Nanobody mutations against an Immunity protein 40 domain-containing protein

The target is an Immunity protein 40 domain-containing protein from Gammaproteobacteria.

Target sequence: MTEADLISLFNDKGVFCGSEFIVNRAYCGDFLQASKSAGFAVIGIEGFYLLKDGSLKPNLDEIADFSDIEDVNNFGEYIEACFKAANRFVVNMNSNGESDGYCFTLTDLES

Starting nanobody, numbered sequentially along the chain: QVQLQESGGGLVQAGGSLRLSCAASGRISVILLMGWFRQAPGKEREFVAAVSRRLPRTYYADSVKGRFTISRDNAKNTVFLQMNSLKPEDTAVYYCAGLDNRNYENFKDRWVYWGKGTQVTVSS

Folding the sequences together gives this model.
């Protein structure tokens, strides 16, 4: 499954800004699970505000980078470690986040 | 301990260019974004530009888009701000700043690492 195939499952649950797909905050947990199931490590999350003119503005307070996790023995463990960190972000977002949507940065063995 | 050291400020004519540098040292693994804020006399500090240390992400304030370019050299833990088409209103002290990658639990006050600043003066 490609990243494009994964994103297509969420077509009605987010918006594109250029080539970036921004997942509606309500579906970020589902997207995170689907990404892991598809064999992707989630290495970053970035929050965005949806403005009245339909444009997106980054929320630099709601951003995280998980790419430097090092205590893993293979890519499957890396996926799992990234997922745990990303899930913590999503749980915190539900309580404290103000962004309308989030961009997920994914990687796999081919990336 | 994180230290940020700016260089490259100075005096330039309107329409001219300057290149700012910020070298990071110490425990740089805690930094998610490195970038620049500026503060003109009598004004609040404002965001200018930032780049992610690891991810392919850049961010710009609307007032500088198309004129300023941020880039990085990860081998030297350095970010650069190329400032073109400078205007008198770009005159300010420019501060290198770092956003903490670990403090996303409260989503506030995450720009915790700061340089001492470098003066940029654009004459008309």
């Amino acid at each position: 499954m490609t990243e494009a195939d994964l994103i297509s499952l969420f077509n009605d649950k987010g918006v594109f800004c250029g080539s970036e797909f921004i997942v509606n905050r309500a579906y970020c947990g589902d997207f995170l699970q689907a990404s892991k199931s598809a064999g992707f490590a989630v290495i970053g999350i970035e929050g965005f505000y949806l403005l009245k003119d339909g444009s997106l503005k980054p929320n630099l307070d709601e951003i995280a980078d998980f790419s430097d996790i090092e205590d893993v023995n293979n890519f499957g463990e890396y996926i799992e470690a990234c997922f745990k960190a990303a899930n913590r972000f999503v749980v915190n977002m539900n309580s404290n986040g103000e962004s309308d949507g989030y961009c997920f940065t994914l990687t796999d063995l081919e990336s | 301990q994180v230290q940020l050291q700016e260089s490259g400020g100075g005096l330039v004519q309107a329409g001219g260019s300057l290149r700012l540098s910020c070298a990071a040292s110490g425990r740089i693994s805690v930094i998610l974004l490195m970038g620049w804020f500026r503060q003109a006399p009598g004004k609040e500090r404002e965001f200018v530009a930032a780049v992610s240390r690891r991810l392919p992400r850049t961010y710009y304030a609307d007032s500088v888009k198309g004129r300023f370019t941020i880039s990085r050299d990860n081998a030297k833990n350095t970010v650069f701000l190329q400032m073109n088409s400078l205007k008198p209103e770009d005159t300010a002290v420019y501060y290198c700043a770092g956003l903490d990658n670990r403090n996303y639990e409260n989503f506030k006050d995450r720009w915790v690492y700061w340089g001492k600043g470098t003066q940029v003066t654009v004459s008309s």

Nothing here was measured, and all structures and effects on binding are computed predictions.

1. If you make S29→G in CDR1 of the starting binder, our initial reference, predicted binding stays about the same. Serine and glycine both only graze the target's D68, so little seems to depend on this side chain. Nearby, the binder's R53 loses its salt bridge to target D68, while its R54 gains one to target D65. The mutation is not kept.

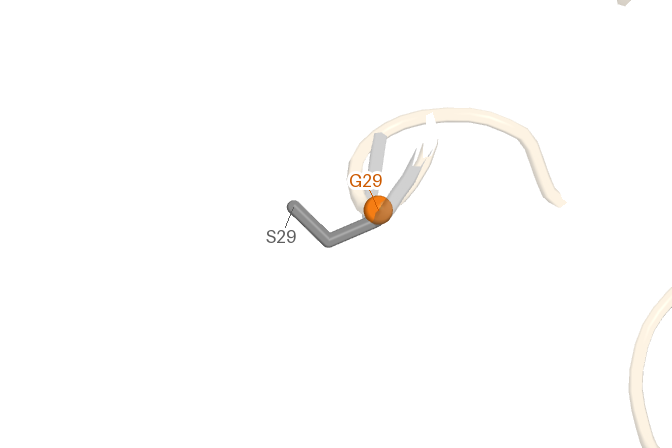
S29→G, with no target residue near enough to draw; close-ups show the old side chain in gray, the new one in orange and target residues in blue. Only one of the repeated predictions is pictured each time, with dashes for its possible hydrogen bonds; some don't hold up in repeat predictions, and the text doesn't count them.

2. The variant with N101→R and F107→Y, both in CDR3, is predicted to bind less tightly than the reference. Arginine retains the asparagine's hydrogen bond to the target's D65 backbone and adds a salt bridge to D68. However, F107 lies against target E62, F89, N92, M93, N96 and G97, whereas tyrosine finds no lasting contact. Losing that patch is a plausible cause, though the two mutations are not separated here. Both are dropped.

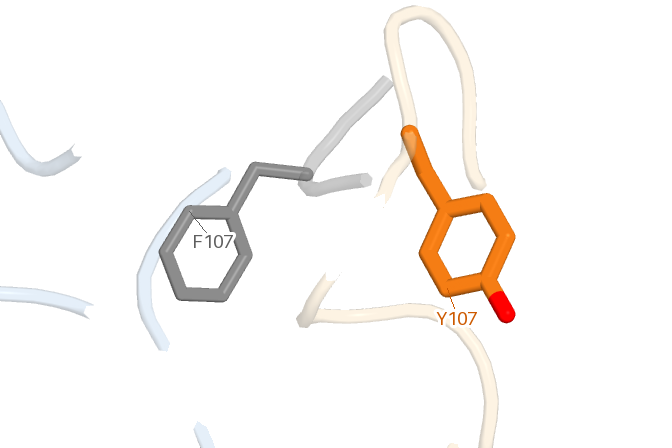
F107→Y, with the old binder overlaid on the new pose and no target residue near enough to draw.

3. Basically, Y59→F in CDR2 together with K108→S in CDR3 pushes predicted binding downward. Phenylalanine still rests on the target's P58, L60 and I63, but lacks the hydroxyl that hydrogen-bonds to target E46. Neither lysine nor serine at 108 makes steady contact. The missing hydrogen bond is the likelier explanation, although an indirect effect from 108 remains possible. The reference is unchanged.

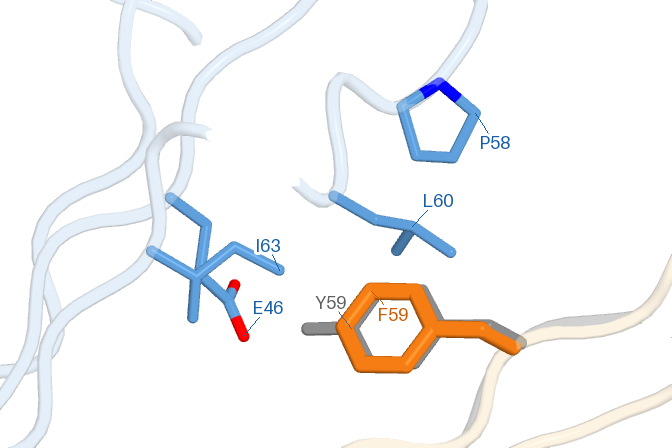
Y59→F beside target E46, P58, L60 and I63.

4. Compared with the reference, the binder carrying L32→A in CDR1 shows a gain in predicted affinity. Leucine lies against the target's I63, A64 and D65, while alanine only brushes D65. Meanwhile, the binder's L55 picks up contacts with target G44 and T105. Removing bulk from CDR1 may let CDR2 settle more closely onto the target's strands. This variant becomes the reference.

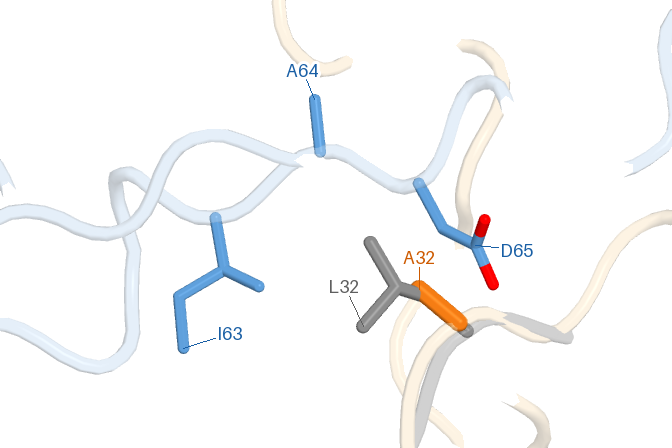
L32→A beside target I63, A64 and D65.

5. If you make L55→A in CDR2, predicted binding goes down sharply. Leucine covers the target's I43, G44, D65 and T105, but alanine makes only glancing contact with E46 and T105. A methyl group is probably too short to fill this site, and a new contact between binder F107 and target D61 does not make up for it. Leucine stays.

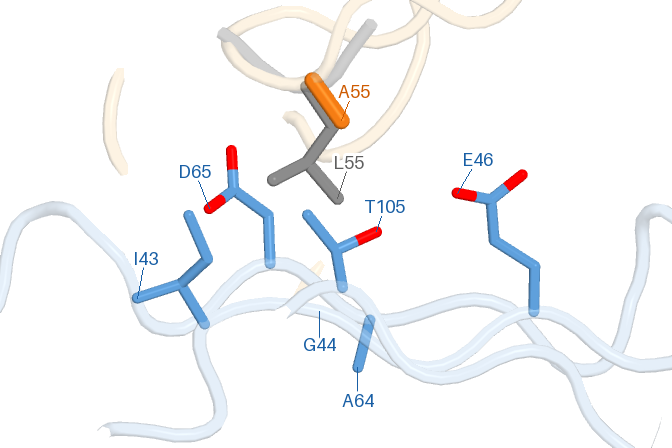
L55→A among target I43, G44, E46, D65 and T105.

6. The L55→I variant is predicted to bind far less tightly than the reference. Isoleucine still meets the target's I43 and T105 but no longer packs against G44 or D65. It matches leucine in size and hydrophobicity and branches closer to the backbone, which suggests that this site is selective for shape. The mutation is discarded.

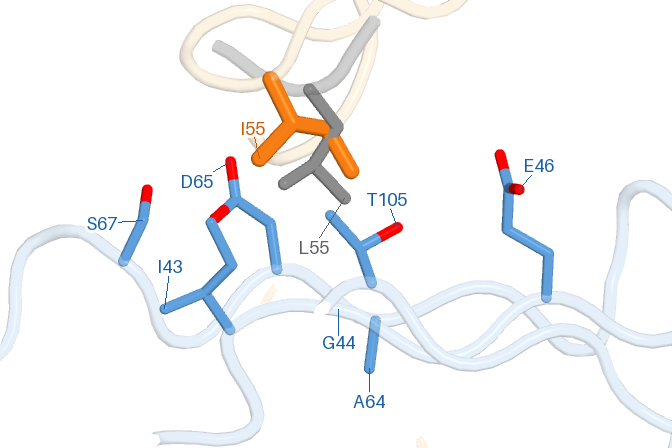
L55→I among target I43, G44, D65 and T105.

7. Basically, W111→Y in CDR3 leaves predicted binding about where it is. Tryptophan only skims the target's L60 and D61, while tyrosine rests against L60 and hydrogen-bonds to its backbone. The added contacts bring no clear benefit, and the model does not show why. The reference keeps W111.

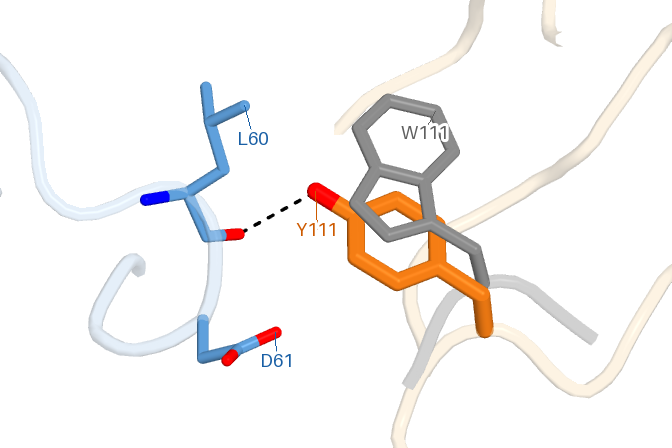
W111→Y beside target L60 and D61.

8. Relative to the reference, the binder carrying S29→A and F107→Y shows a loss of predicted affinity. Alanine at 29 grazes the target's D68 just as serine does. Tyrosine at 107 holds on to target M93 and N96 but gives up E62, F89, N92 and G97. Neither mutation is tested alone, but this echoes variant 2 and suggests that an extra hydroxyl fits poorly where the phenyl ring sits. Neither is kept.

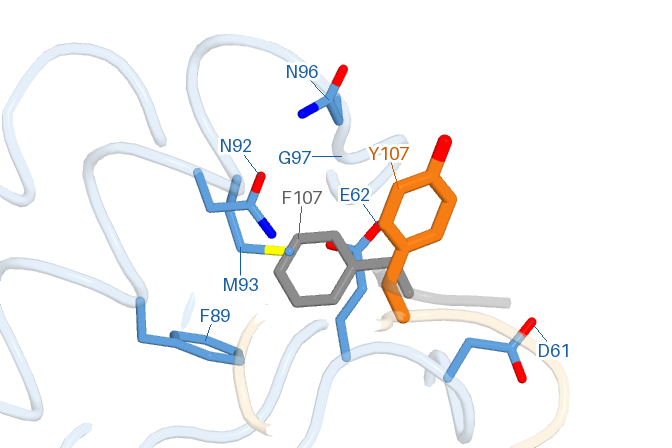
F107→Y among target E62, F89, N92, M93, N96 and G97.

9. If you make N101→S and E105→I in CDR3, predicted binding falls steeply. Serine loses the hydrogen bond to the target's D65 backbone and only brushes A64 and D65. Isoleucine keeps the main-chain hydrogen bond to target N92 but cannot form the glutamate's salt bridge with R88. The binder's L55 also slips off target G44. Either mutation could be responsible, and both are dropped.

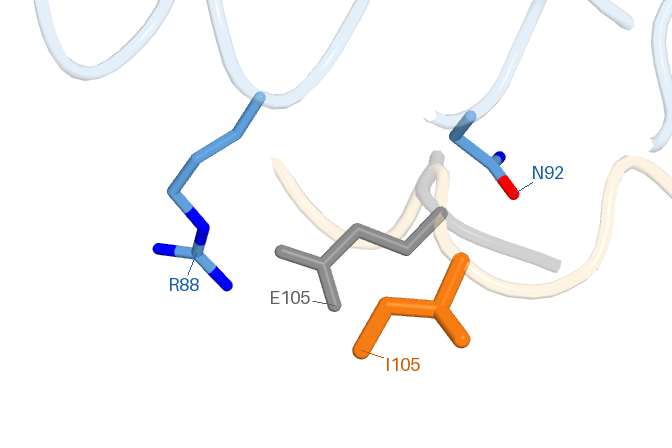
E105→I beside target R88 and N92.

10. The L55→P variant is predicted to bind less tightly than the reference. Of the leucine's target partners, proline retains only T105, and the neighboring binder residue R54 stops packing against target D68. The compact ring probably cannot reach across the site. The contacts do not explain why the penalty is milder than for alanine or isoleucine. The reference stands.

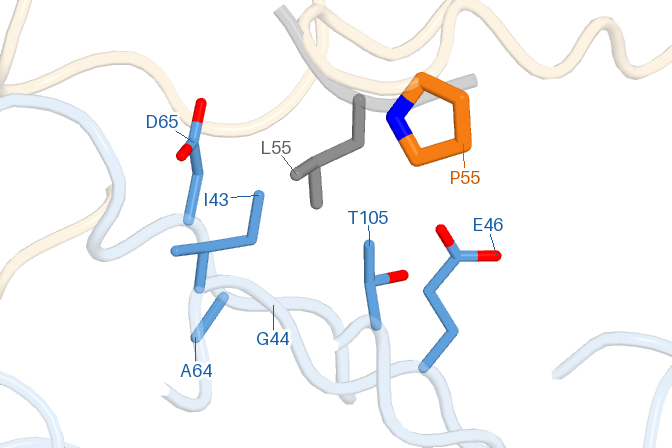
L55→P among target I43, G44, D65 and T105.

11. Basically, N101→A pushes predicted binding a long way downward. Asparagine lies against the target's D65 and hydrogen-bonds to its backbone, whereas alanine has no polar group to offer and hardly reaches it. Binder L55 again loses target G44. This single mutation points to the asparagine as an anchor for CDR3, and suggests that N101→S could account for much of the drop in variant 9. N101 stays.

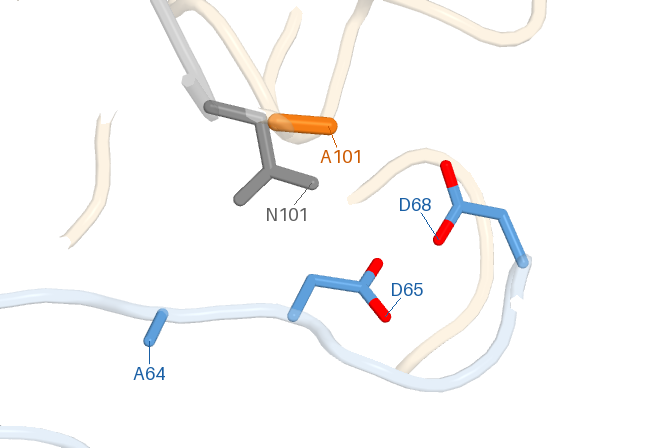
N101→A near target A64, D65 and D68.

12. In comparison to the reference, the binder carrying R57→S in CDR2 shows lower predicted affinity. Arginine forms salt bridges with the target's E20 and E46 and lies against them and F48. Serine manages only a hydrogen bond to E46, and binder L55 loses target G44 and T105. The loss could reflect the missing charge, the missing bulk or both. The mutation is not carried forward.

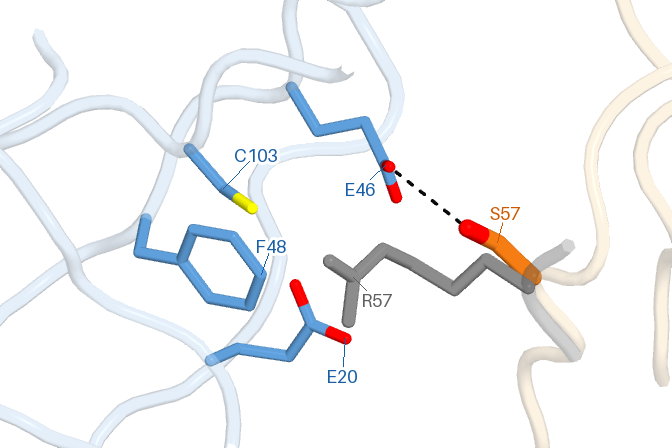
R57→S near target E20, E46 and F48.

13. If you make L55→E, predicted binding drops heavily. Glutamate gives up the leucine's packing and only grazes the target's T105, while binder R54 loses a hydrogen bond to target S67. A carboxylate is probably unwelcome between the nonpolar I43 and the acidic E46 and D65 of the target. Leucine is retained.

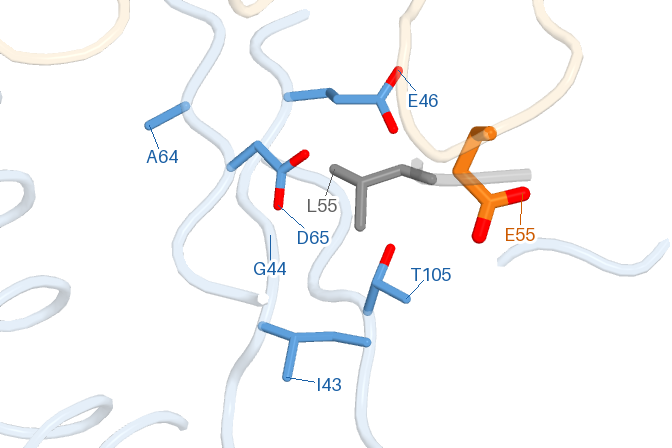
L55→E among target I43, G44, E46, D65 and T105.

14. The variant with R57→Y and Y59→V, both in CDR2, is predicted to bind less tightly than the reference. Tyrosine at 57 trades the salt bridges for packing against the target's E46 and I63. Valine at 59 keeps target P58 and L60 but loses I63 and the hydrogen bond to E46. Binder L55 also comes away from target G44 and T105. The cost cannot be assigned to one mutation, and the pair is dropped.

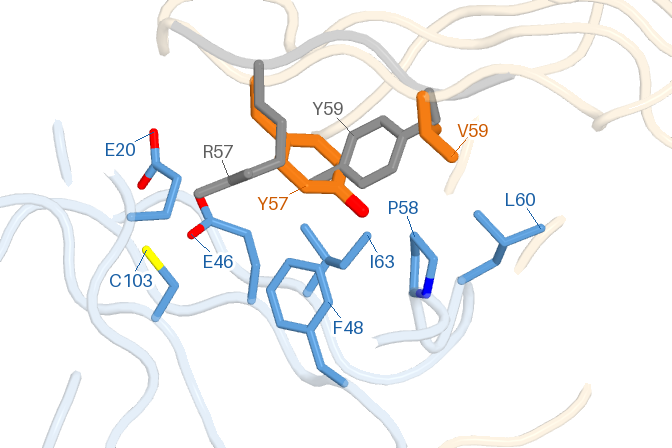
R57→Y and Y59→V near target E20, E46, F48, P58, L60 and I63.

15. Basically, E105→L in CDR3 pushes predicted binding upward. The salt bridge to the target's R88 disappears, but leucine lies against R88, F89 and N92 on the target helix and keeps the main-chain hydrogen bond to N92. Binder Y104 loses its own backbone bond to that residue. An exposed salt bridge is often worth little, and covering this stretch of helix seems to be worth more. The lost charge is therefore an unlikely explanation for variant 9. This becomes the reference, with A32 and L105.

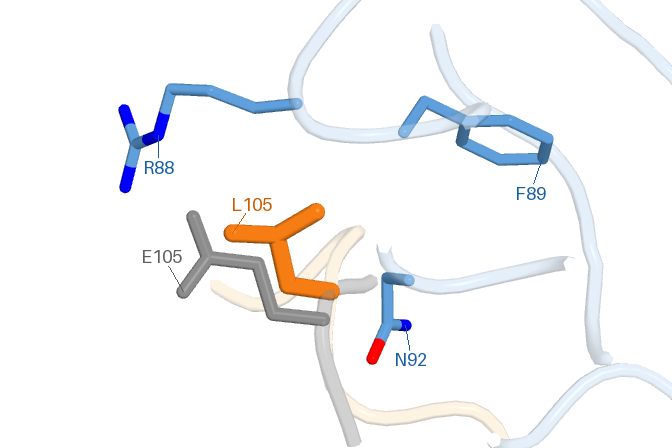
E105→L beside target R88, F89 and N92.

16. Compared with the reference, the binder carrying R57→Y in CDR2 and L99→Y in CDR3 shows higher predicted affinity. Y57 gives up the salt bridges to the target's E20 and E46, but lies against E46, I63 and T105 and preserves a hydrogen bond to T105. Where leucine only brushes target L60 and I63, Y99 packs against both and hydrogen-bonds to the backbone of L60, D61 and I63. Binder Y104 also gains packing and a backbone hydrogen bond at target A85. Y99 has the richer new contacts, but neither mutation is isolated. Both enter the reference.

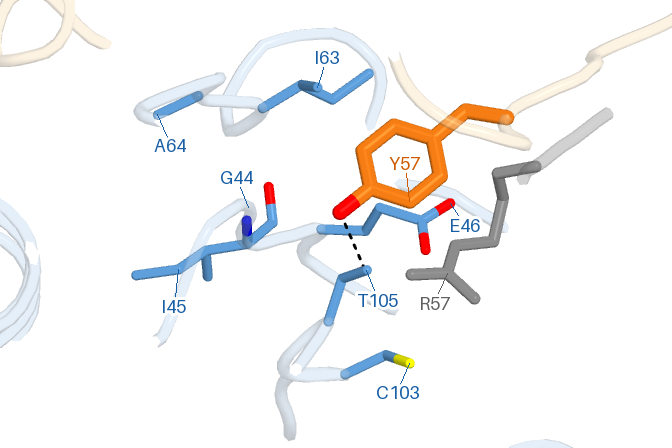
R57→Y among target G44, E46, I63 and T105.

17. If you make Y59→I, predicted binding goes down sharply. The model finds no reliable placement for this variant, so its contacts cannot be read. Tyrosine combines packing on the target's P58, L60 and I63 with a hydrogen bond to E46. Isoleucine lacks both the ring and the hydroxyl, and the result is consistent with variants 3 and 14. Y59 stays.

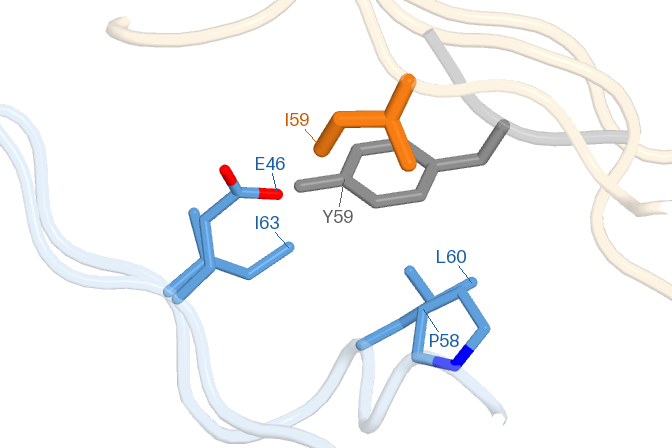
Y59→I near target E46, P58, L60 and I63.

18. The variant with Y57→G and Y99→T is predicted to bind far less tightly than the reference. Glycine hardly contacts the target's E46 and loses I63 and T105, while threonine has no stable partner in the L60–I63 stretch. Binder Y104 and F107 also lose their respective hydrogen bond to target A85 and packing on N92. Large side chains appear to matter at one or both positions, and the tyrosines are kept.

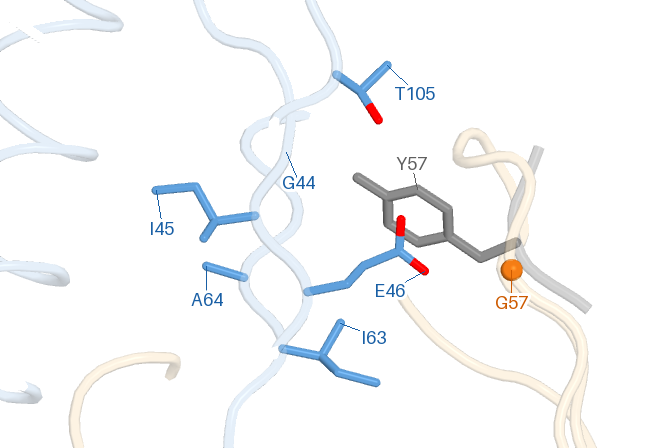
Y57→G near target E46, I63 and T105.

The best design is variant 16, which carries L32→A, R57→Y, L99→Y and E105→L. It is predicted to bind far better than the starting nanobody, with a confidently modelled interface.

Final sequence: QVQLQESGGGLVQAGGSLRLSCAASGRISVIALMGWFRQAPGKEREFVAAVSRRLPYTYYADSVKGRFTISRDNAKNTVFLQMNSLKPEDTAVYYCAGYDNRNYLNFKDRWVYWGKGTQVTVSS

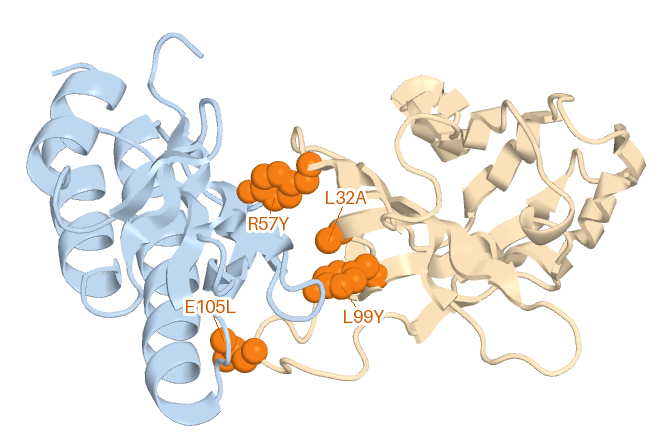
The final complex, with the target in pale blue, the binder in pale orange and the side chains that differ from the start as orange spheres.

On the target's strands, the predictions favor close-fitting side chains from CDR2. Binder position 55 prefers leucine against target I43 and D65, over alanine, isoleucine, proline or glutamate. Position 59 prefers tyrosine, whose ring covers target P58, L60 and I63 while its hydroxyl reaches E46. Position 57 appears to need a large residue, and tyrosine serves there when accompanied by Y99 and Y59.

Along the target's L60–D65 stretch, the predictions favor hydrogen bonds to the backbone, supplied by binder N101 and Y99, with a small residue at binder position 32. On the target helix they favor nonpolar cover: leucine at binder 105 against R88 and N92, and phenylalanine at 107 against F89, M93 and their neighbors. Binder F47, R54, Y104 and R110 also contribute contacts, but are untested.

The changes to avoid, by these predictions, are replacing the binder's L55 or Y59, shortening N101, shrinking 57 and 99, and probably adding a hydroxyl at 107. The substitutions tried alone at 29 and 111 make little difference. Although the target surface is acidic, the favored design gives up salt bridges and gains packing and backbone hydrogen bonds.